Changing an antibody Fv against a cytokinin phosphoribohydrolase

The target is cytokinin riboside 5'-monophosphate phosphoribohydrolase from Muribaculaceae.

Target sequence: MMRIAVYCSSRDHLAPQYENAATALGQWIGSHGYTMVYGGVKSGLMHTVAQAAHESGGKLLGVVPARFVERTDPLVDRVINCHDLGDRKTIMMDNADLFVVLPGGLGTIDEWISTLSQLIVNDGDRRSIVVVNIDGIYDHQLAQLEATAHSVFARGKHIDMSIAVDNIEEMNVQLEKVSNDYEK

Starting Fv, numbered sequentially along each chain (H: marks heavy, L: light, and target residues have no prefix): VH: EVQLVESGGGVVQPGGSLRLSCVASGFTFRSHNMNWVRQAPGKGLEWVAFVIRYGGIKYYAESVRGRFTISRDDSKNTVFLQMDSLRPEDTAIYYCAKLASSLDRGLSTFIFQHWGQGTLVTVSS VL: QSALTQPASVSGSPGQSITISCTGTSSDVGDLEYVSWYRQHPGEAPKAIIFDVSKRPSGISNRFSGSKFGNTASLTISGLQAEDEADYYCAAHDPESGWLFGGGTKVTVL

Predicted complex (target, then binder):
């Protein structure tokens, strides 16, 4: 049973293309009967993806810091309480087989890069990060990662771990490929 | 099926200019780094230039720096090589080459995964 | 700046194993963690046969294997066959020089 960590914006009232990507991801997770691991808070894309996964048959694991316990999404099947945002990232990573980055801001980018950094230091870790790059919102971050890989500071390993997709159709193709590799 | 089709080669005098094009199909072009690699007659492979995905930071071999310009147009799935101040030692078959990307699961971004058939550039008086 | 050195030629009889070396000329090029190997038959474009030192792309025979020790990468072709007669190039990435190709090795099947 595969576990999918989702990093995304908690902001409400985002443009439809961002909401559609979150819905599509949730539907993919739920239709496969997988577990979604997420921040566990009822707002923004975080709730949108959770709702779609729940309605499609998935299980929800929320990782909720003590300061946000009262904002816990009522859809979660299980809650792991943690101390702070740093602890939350560690717990989410320890409970996932795949990471998906939906549209978001600094906090989402922090979760993405923190995950990537941890995967790099573990040579045996083969987990992937799927980055859903709707409207090219992550183009500059992806370009920076590429430039670093071609510098004296890195050897390109982190590029191989971040799979950037431009739209929902590409997301679904790559998610299915990663899912098939996991079940081998 | 991935295809890379080079064009724009020909015969030019020293000091002249040529513009090579490489039209790509069968993959998500904007998500892949693109290269030009050349091979002088009877010689080995020599990397020429490289443009990264997503806004196109560019890298050049020392032998062509300041004379050649690589560029890409993601809306046309095309990479270009503008060659100025051509010299006889630039005579070669020029290959367009695609690096693998993370979309190509199980491969690294350091492999020249697919190559075109090349276009011949001859610099002679 | 650094270069990759390969022998100019290697030969073997059908069924034998041969090994082609690729040696970096300085410590900056000696990090061959992402070395790749390409085969080129006459009149054709190169084709990738090994990447990341020892991994094979899909469709490449397990007769091709790669390894690295120190500043030298090696390509081994076991069970040598007539179609293995070609030019073989190693390649590595150097942050300051870009991609570097070795000078190529002509493999002859006797």

All structures here are computed, so every effect on binding is a prediction rather than a measurement.

What happens when H:F50->E, H:Y59->H and H:R105->Q are made together? In the starting design, our first baseline, H:F50 rests against H150, H:Y59 grazes A147 and H150, and H:R105 forms a salt bridge with D181 and a hydrogen bond with S128.

Result: The mutant is predicted to diminish binding sharply, and it has no reliable pose. Losing aromatic packing or the charge pair could be responsible, but the changes cannot be separated.

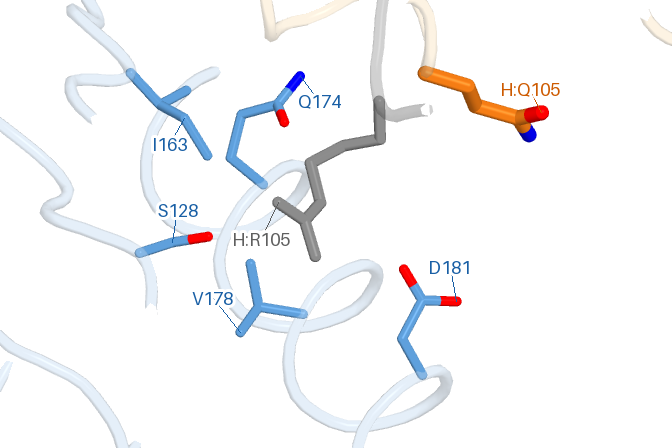
H:R105->Q overlaid on the baseline pose near S128 and D181, with the old side chain gray, the new one orange and target residues blue. Only one of the repeated predictions is pictured each time, with dashes for its possible hydrogen bonds; the description keeps to bonds found in a majority of the models.

How does H:S108->Y fare in CDR-H3? The serine only brushes D160.

Result: This is computed to be highly unfavorable, with no dependable placement on the target. There may be too little room for a ring here.

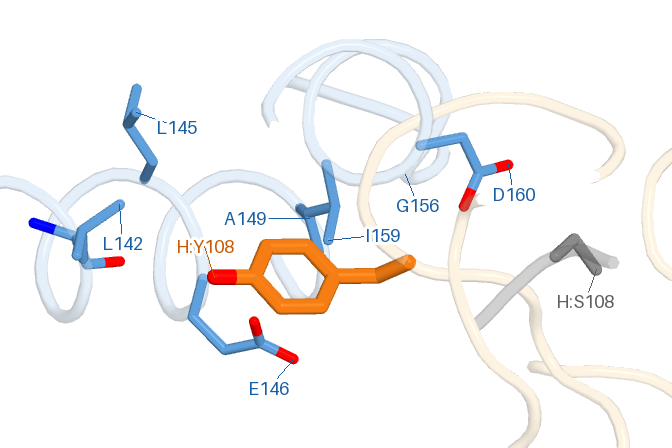
H:S108->Y overlaid on the baseline pose, with L145, E146, I159 and D160.

What does H:Y54->H do in CDR-H2? The tyrosine lies against D139 and L142 on a target helix.

Result: The change is predicted to diminish binding greatly and leaves the pose uncertain. A smaller, more polar ring is probably a poor partner for nonpolar L142.

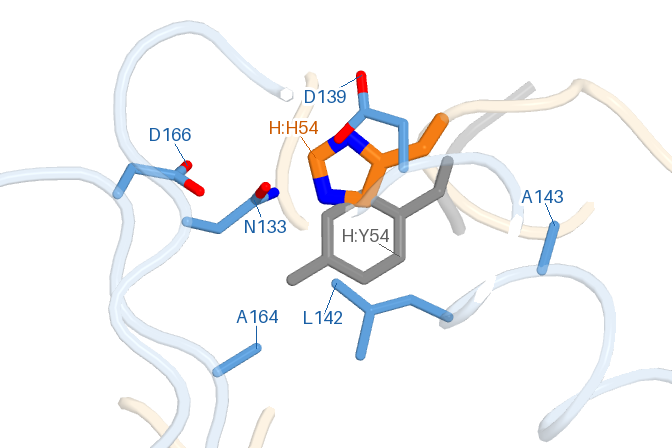
H:Y54->H beside D139, L142 and A143.

What about H:R30->M in CDR-H1? The arginine makes salt bridges with D139 and D166.

Result: Methionine is computed to be strongly unfavorable, and no convincing complex emerges. It keeps a long side chain but lacks the charge that these aspartates apparently need.

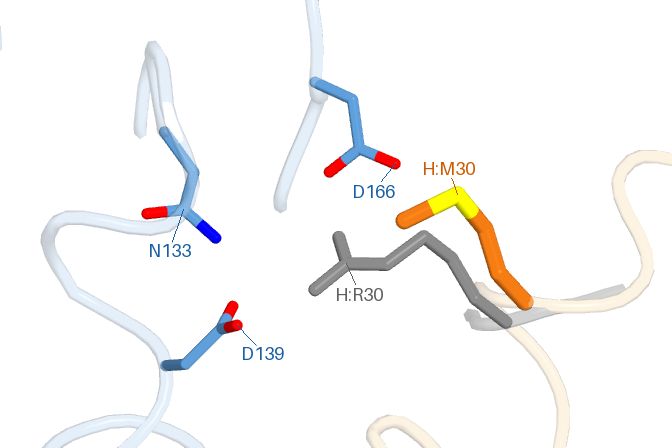
H:R30->M overlaid on the baseline pose, with D139 and D166.

How does H:G55->L affect the design? This CDR-H2 glycine has no lasting contact with the target.

Result: Leucine is predicted to boost binding, and the mutant becomes the baseline. The new side chain nestles against H140 and A143, likely covering helix surface that glycine left bare. Elsewhere, L:H93 gains a hydrogen bond to H150.

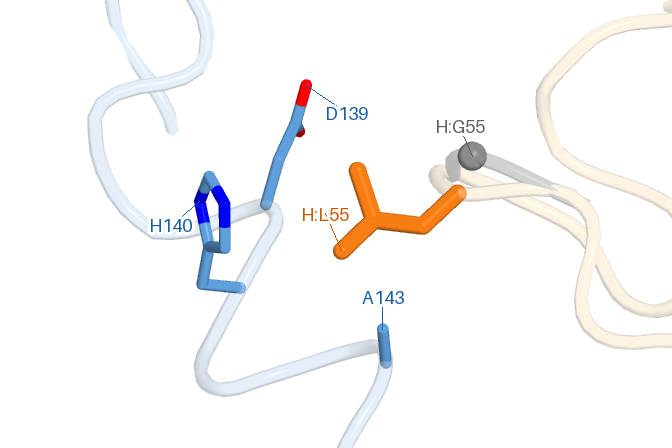
H:G55->L with D139, H140 and A143.

What follows from H:S31->H in CDR-H1? The serine makes only glancing contact with D166.

Result: The change is computed to be favorable and joins the baseline. Histidine meets E170 and hydrogen-bonds to it, suggesting that a longer donor suits this acidic patch. Other contacts shift too: H:Y54 picks up A143, while H:R105 loses its bond to S128.

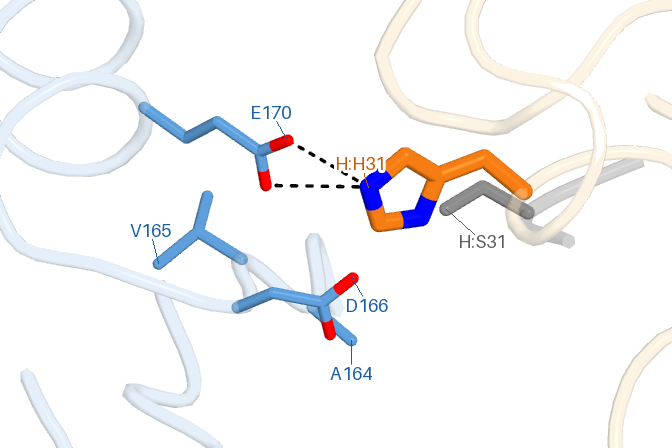
H:S31->H with D166 and E170.

What is the effect of H:R53->F? This CDR-H2 arginine forms a salt bridge with E146.

Result: A steep loss of binding is predicted, with no trustworthy pose. Phenylalanine offers neither charge nor hydrogen bonds, so it probably leaves the glutamate poorly compensated.

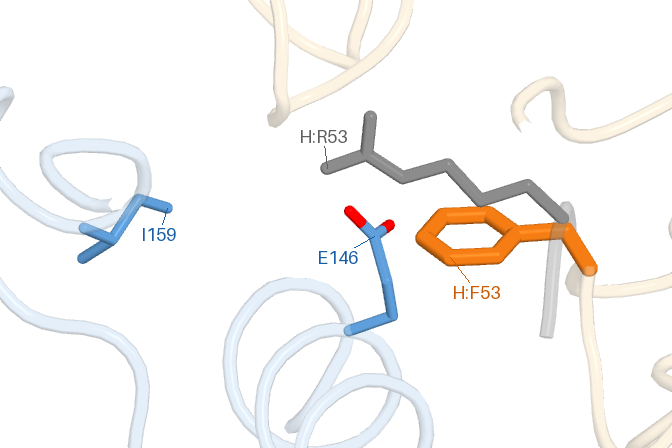
H:R53->F with E146 and I159.

How do H:L99->N, L:D31->R and L:H93->Y behave together? H:L99 has no stable target contact. Neither does L:D31 in this baseline, though it paired with R155 at the start. L:H93 sits against H150.

Result: The trio is predicted to boost binding, and all three are carried forward. L:R31 hydrogen-bonds to the backbone of S151, and L:Y93 both leans on H150 and bonds to its backbone. H:N99 still makes no consistent contact, while H:H31 gains a bond to D166. The backbone bonds may help, but no single change can take the credit.

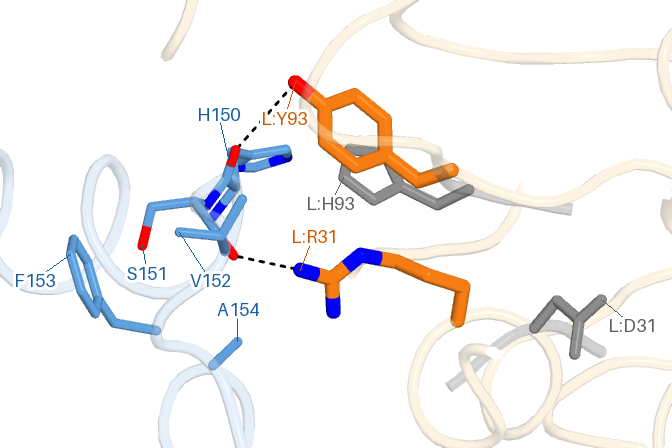
L:D31->R and L:H93->Y with H150, S151 and V152.

What does H:T109->S do in CDR-H3? The threonine contacts I159 and hydrogen-bonds to D160 through both side chain and backbone.

Result: Predicted binding is essentially unchanged, and the baseline keeps threonine. Serine preserves these interactions, so the methyl group seems dispensable.

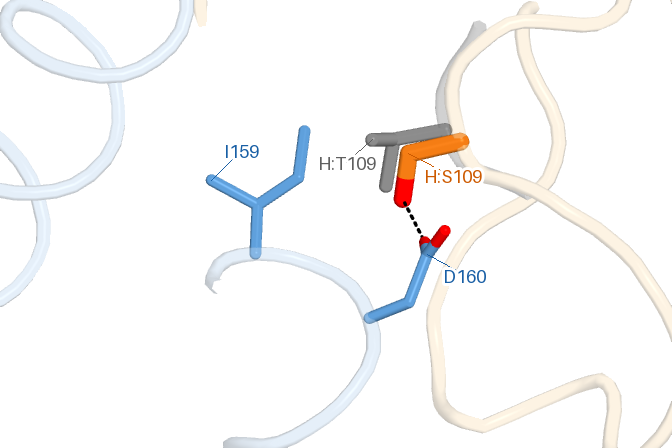
H:T109->S with I159 and D160.

What comes of combining H:Y54->F, H:F110->I and L:K55->R? H:Y54 lies on L142, H:F110 lies on H150, and L:K55 is close to the similarly charged K157.

Result: The combination is computed to be unfavorable and is dropped. H:F54 still covers L142, and L:R55 has no regular partner. H:I110 loses H150 and only skims I159. That missing ring is a plausible cause, although this mutant does not isolate it.

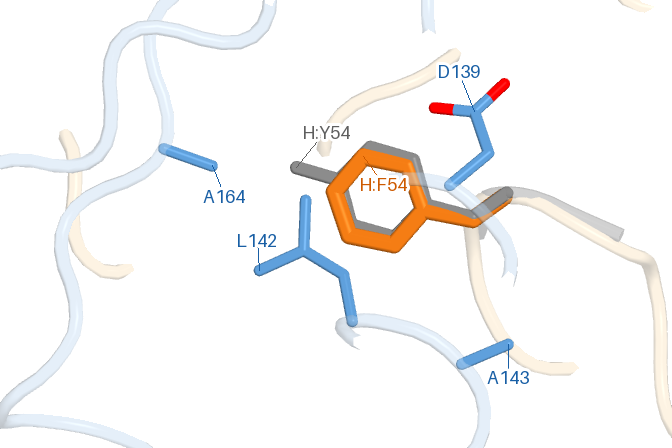
H:Y54->F with D139, L142 and A143.

How does H:S102->T compare with the baseline? This CDR-H3 serine touches D160 and I163 and hydrogen-bonds to the backbone of S162, in a target strand.

Result: The change is computed to be about neutral and is not kept. Threonine retains those contacts and adds packing against S162, which suggests that either small hydroxyl side chain serves.

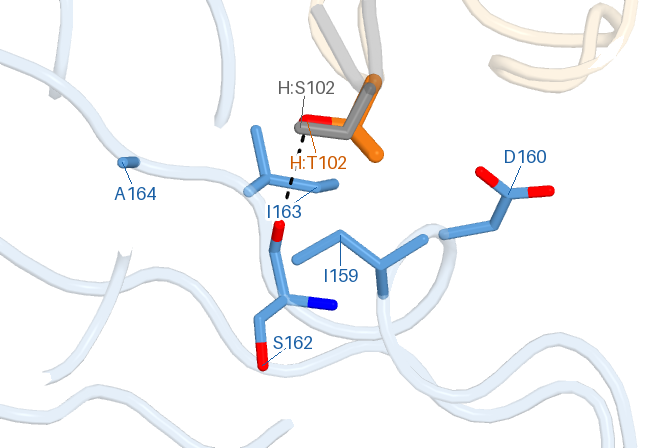
H:S102->T with D160, S162 and I163.

What happens with L:Y34->N in CDR-L1? The tyrosine rests on G156 and K157 and hydrogen-bonds to their backbone.

Result: Predicted binding stays about level, and tyrosine remains. Yet asparagine holds no persistent contact, and L:R31 also loses its bond to S151. The contacts do not explain why so little changes.

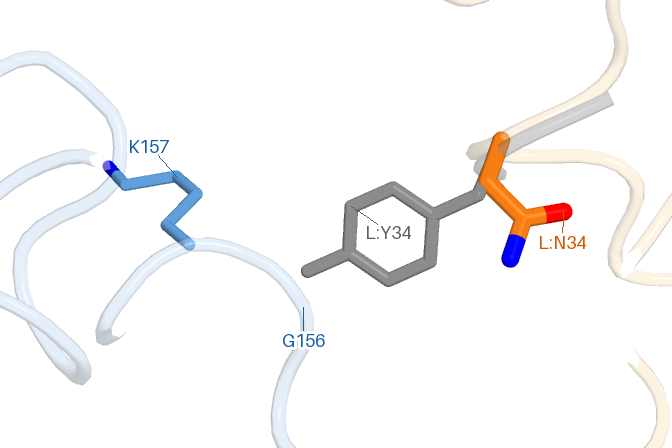
L:Y34->N with G156 and K157.

Where does H:H31->L lead? The histidine now hydrogen-bonds to D166 and E170.

Result: Leucine is predicted to diminish binding, so histidine stays. The new side chain just grazes A164 and D166, and extra packing by H:R53 and H:Y54 does not compensate. With serine too short and leucine nonpolar, this site appears to reward a donor that reaches the acids.

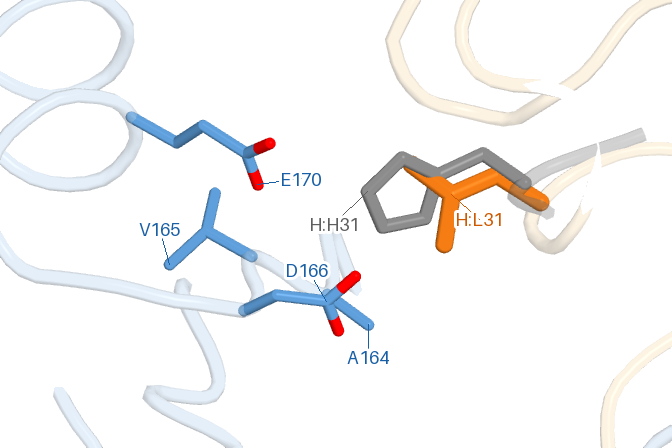
H:H31->L with A164, D166 and E170.

What does H:I52->T do in CDR-H2? The isoleucine presses against E146.

Result: Threonine is computed to be favorable and enters the baseline. It still contacts E146, and a smaller, more polar group may sit better beside that charge, although no new hydrogen bond appears. H:Y54 regains packing on A143 and H:H31 on E170, while the bonds from H:H31 to D166 and from L:Y93 to H150 disappear.

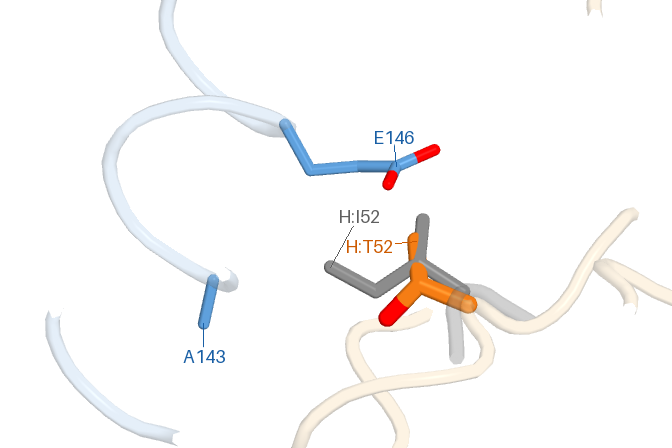
H:I52->T with A143 and E146.

How does L:R31->Q turn out? The arginine hydrogen-bonds to the backbone of S151.

Result: No appreciable change in binding is predicted, and arginine is retained. Glutamine finds no lasting contact, so that backbone bond probably contributes little.

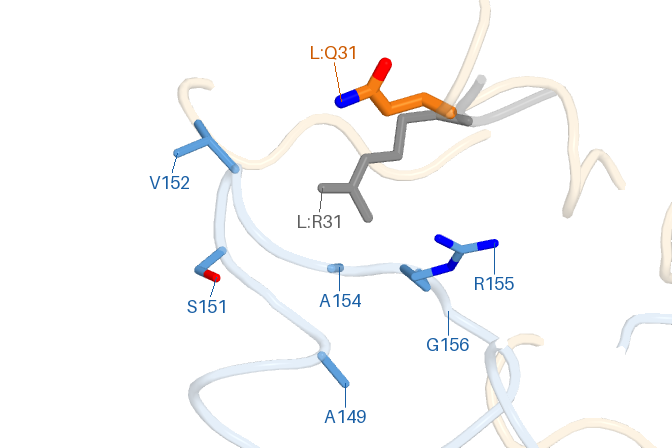
L:R31->Q with S151, V152 and R155.

The best design overall carries H:S31->H, H:I52->T, H:G55->L, H:L99->N, L:D31->R and L:H93->Y. It is predicted to bind far better than the start, with a confidently modeled interface.

Final sequence: VH: EVQLVESGGGVVQPGGSLRLSCVASGFTFRHHNMNWVRQAPGKGLEWVAFVTRYLGIKYYAESVRGRFTISRDDSKNTVFLQMDSLRPEDTAIYYCAKNASSLDRGLSTFIFQHWGQGTLVTVSS VL: QSALTQPASVSGSPGQSITISCTGTSSDVGRLEYVSWYRQHPGEAPKAIIFDVSKRPSGISNRFSGSKFGNTASLTISGLQAEDEADYYCAAYDPESGWLFGGGTKVTVL

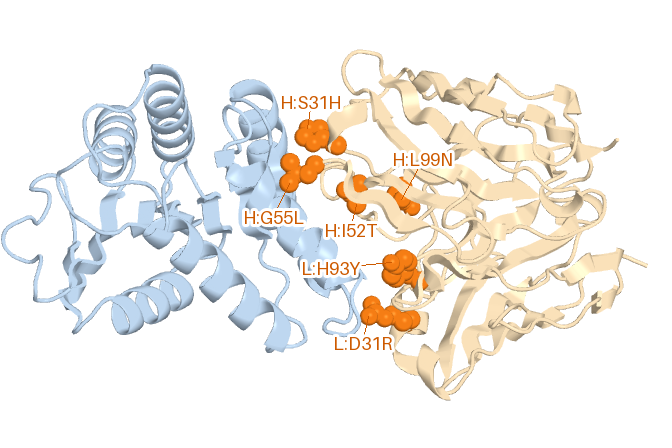
The final complex, with the target pale blue, the binder pale orange and side chains that differ from the start as orange spheres.

The predictions favor a binder that answers this target's acids: arginine at H:30 for D139 and D166, arginine at H:53 for E146, and a donor such as histidine at H:31 for E170. Along the helix, they favor tyrosine at H:54 on L142, leucine at H:55 on H140 and A143, and threonine over isoleucine at H:52. Aromatics at H:50, H:59, H:110 and L:93 surround H150, and H:R105 pairs with D181, but these were tested only in combinations.

Serine or threonine suits H:102 and H:109 near D160, while L:31 and L:34 appear tolerant. The predictions argue against nonpolar replacements at H:30, H:31 or H:53, histidine at H:54, and a bulky ring at H:108.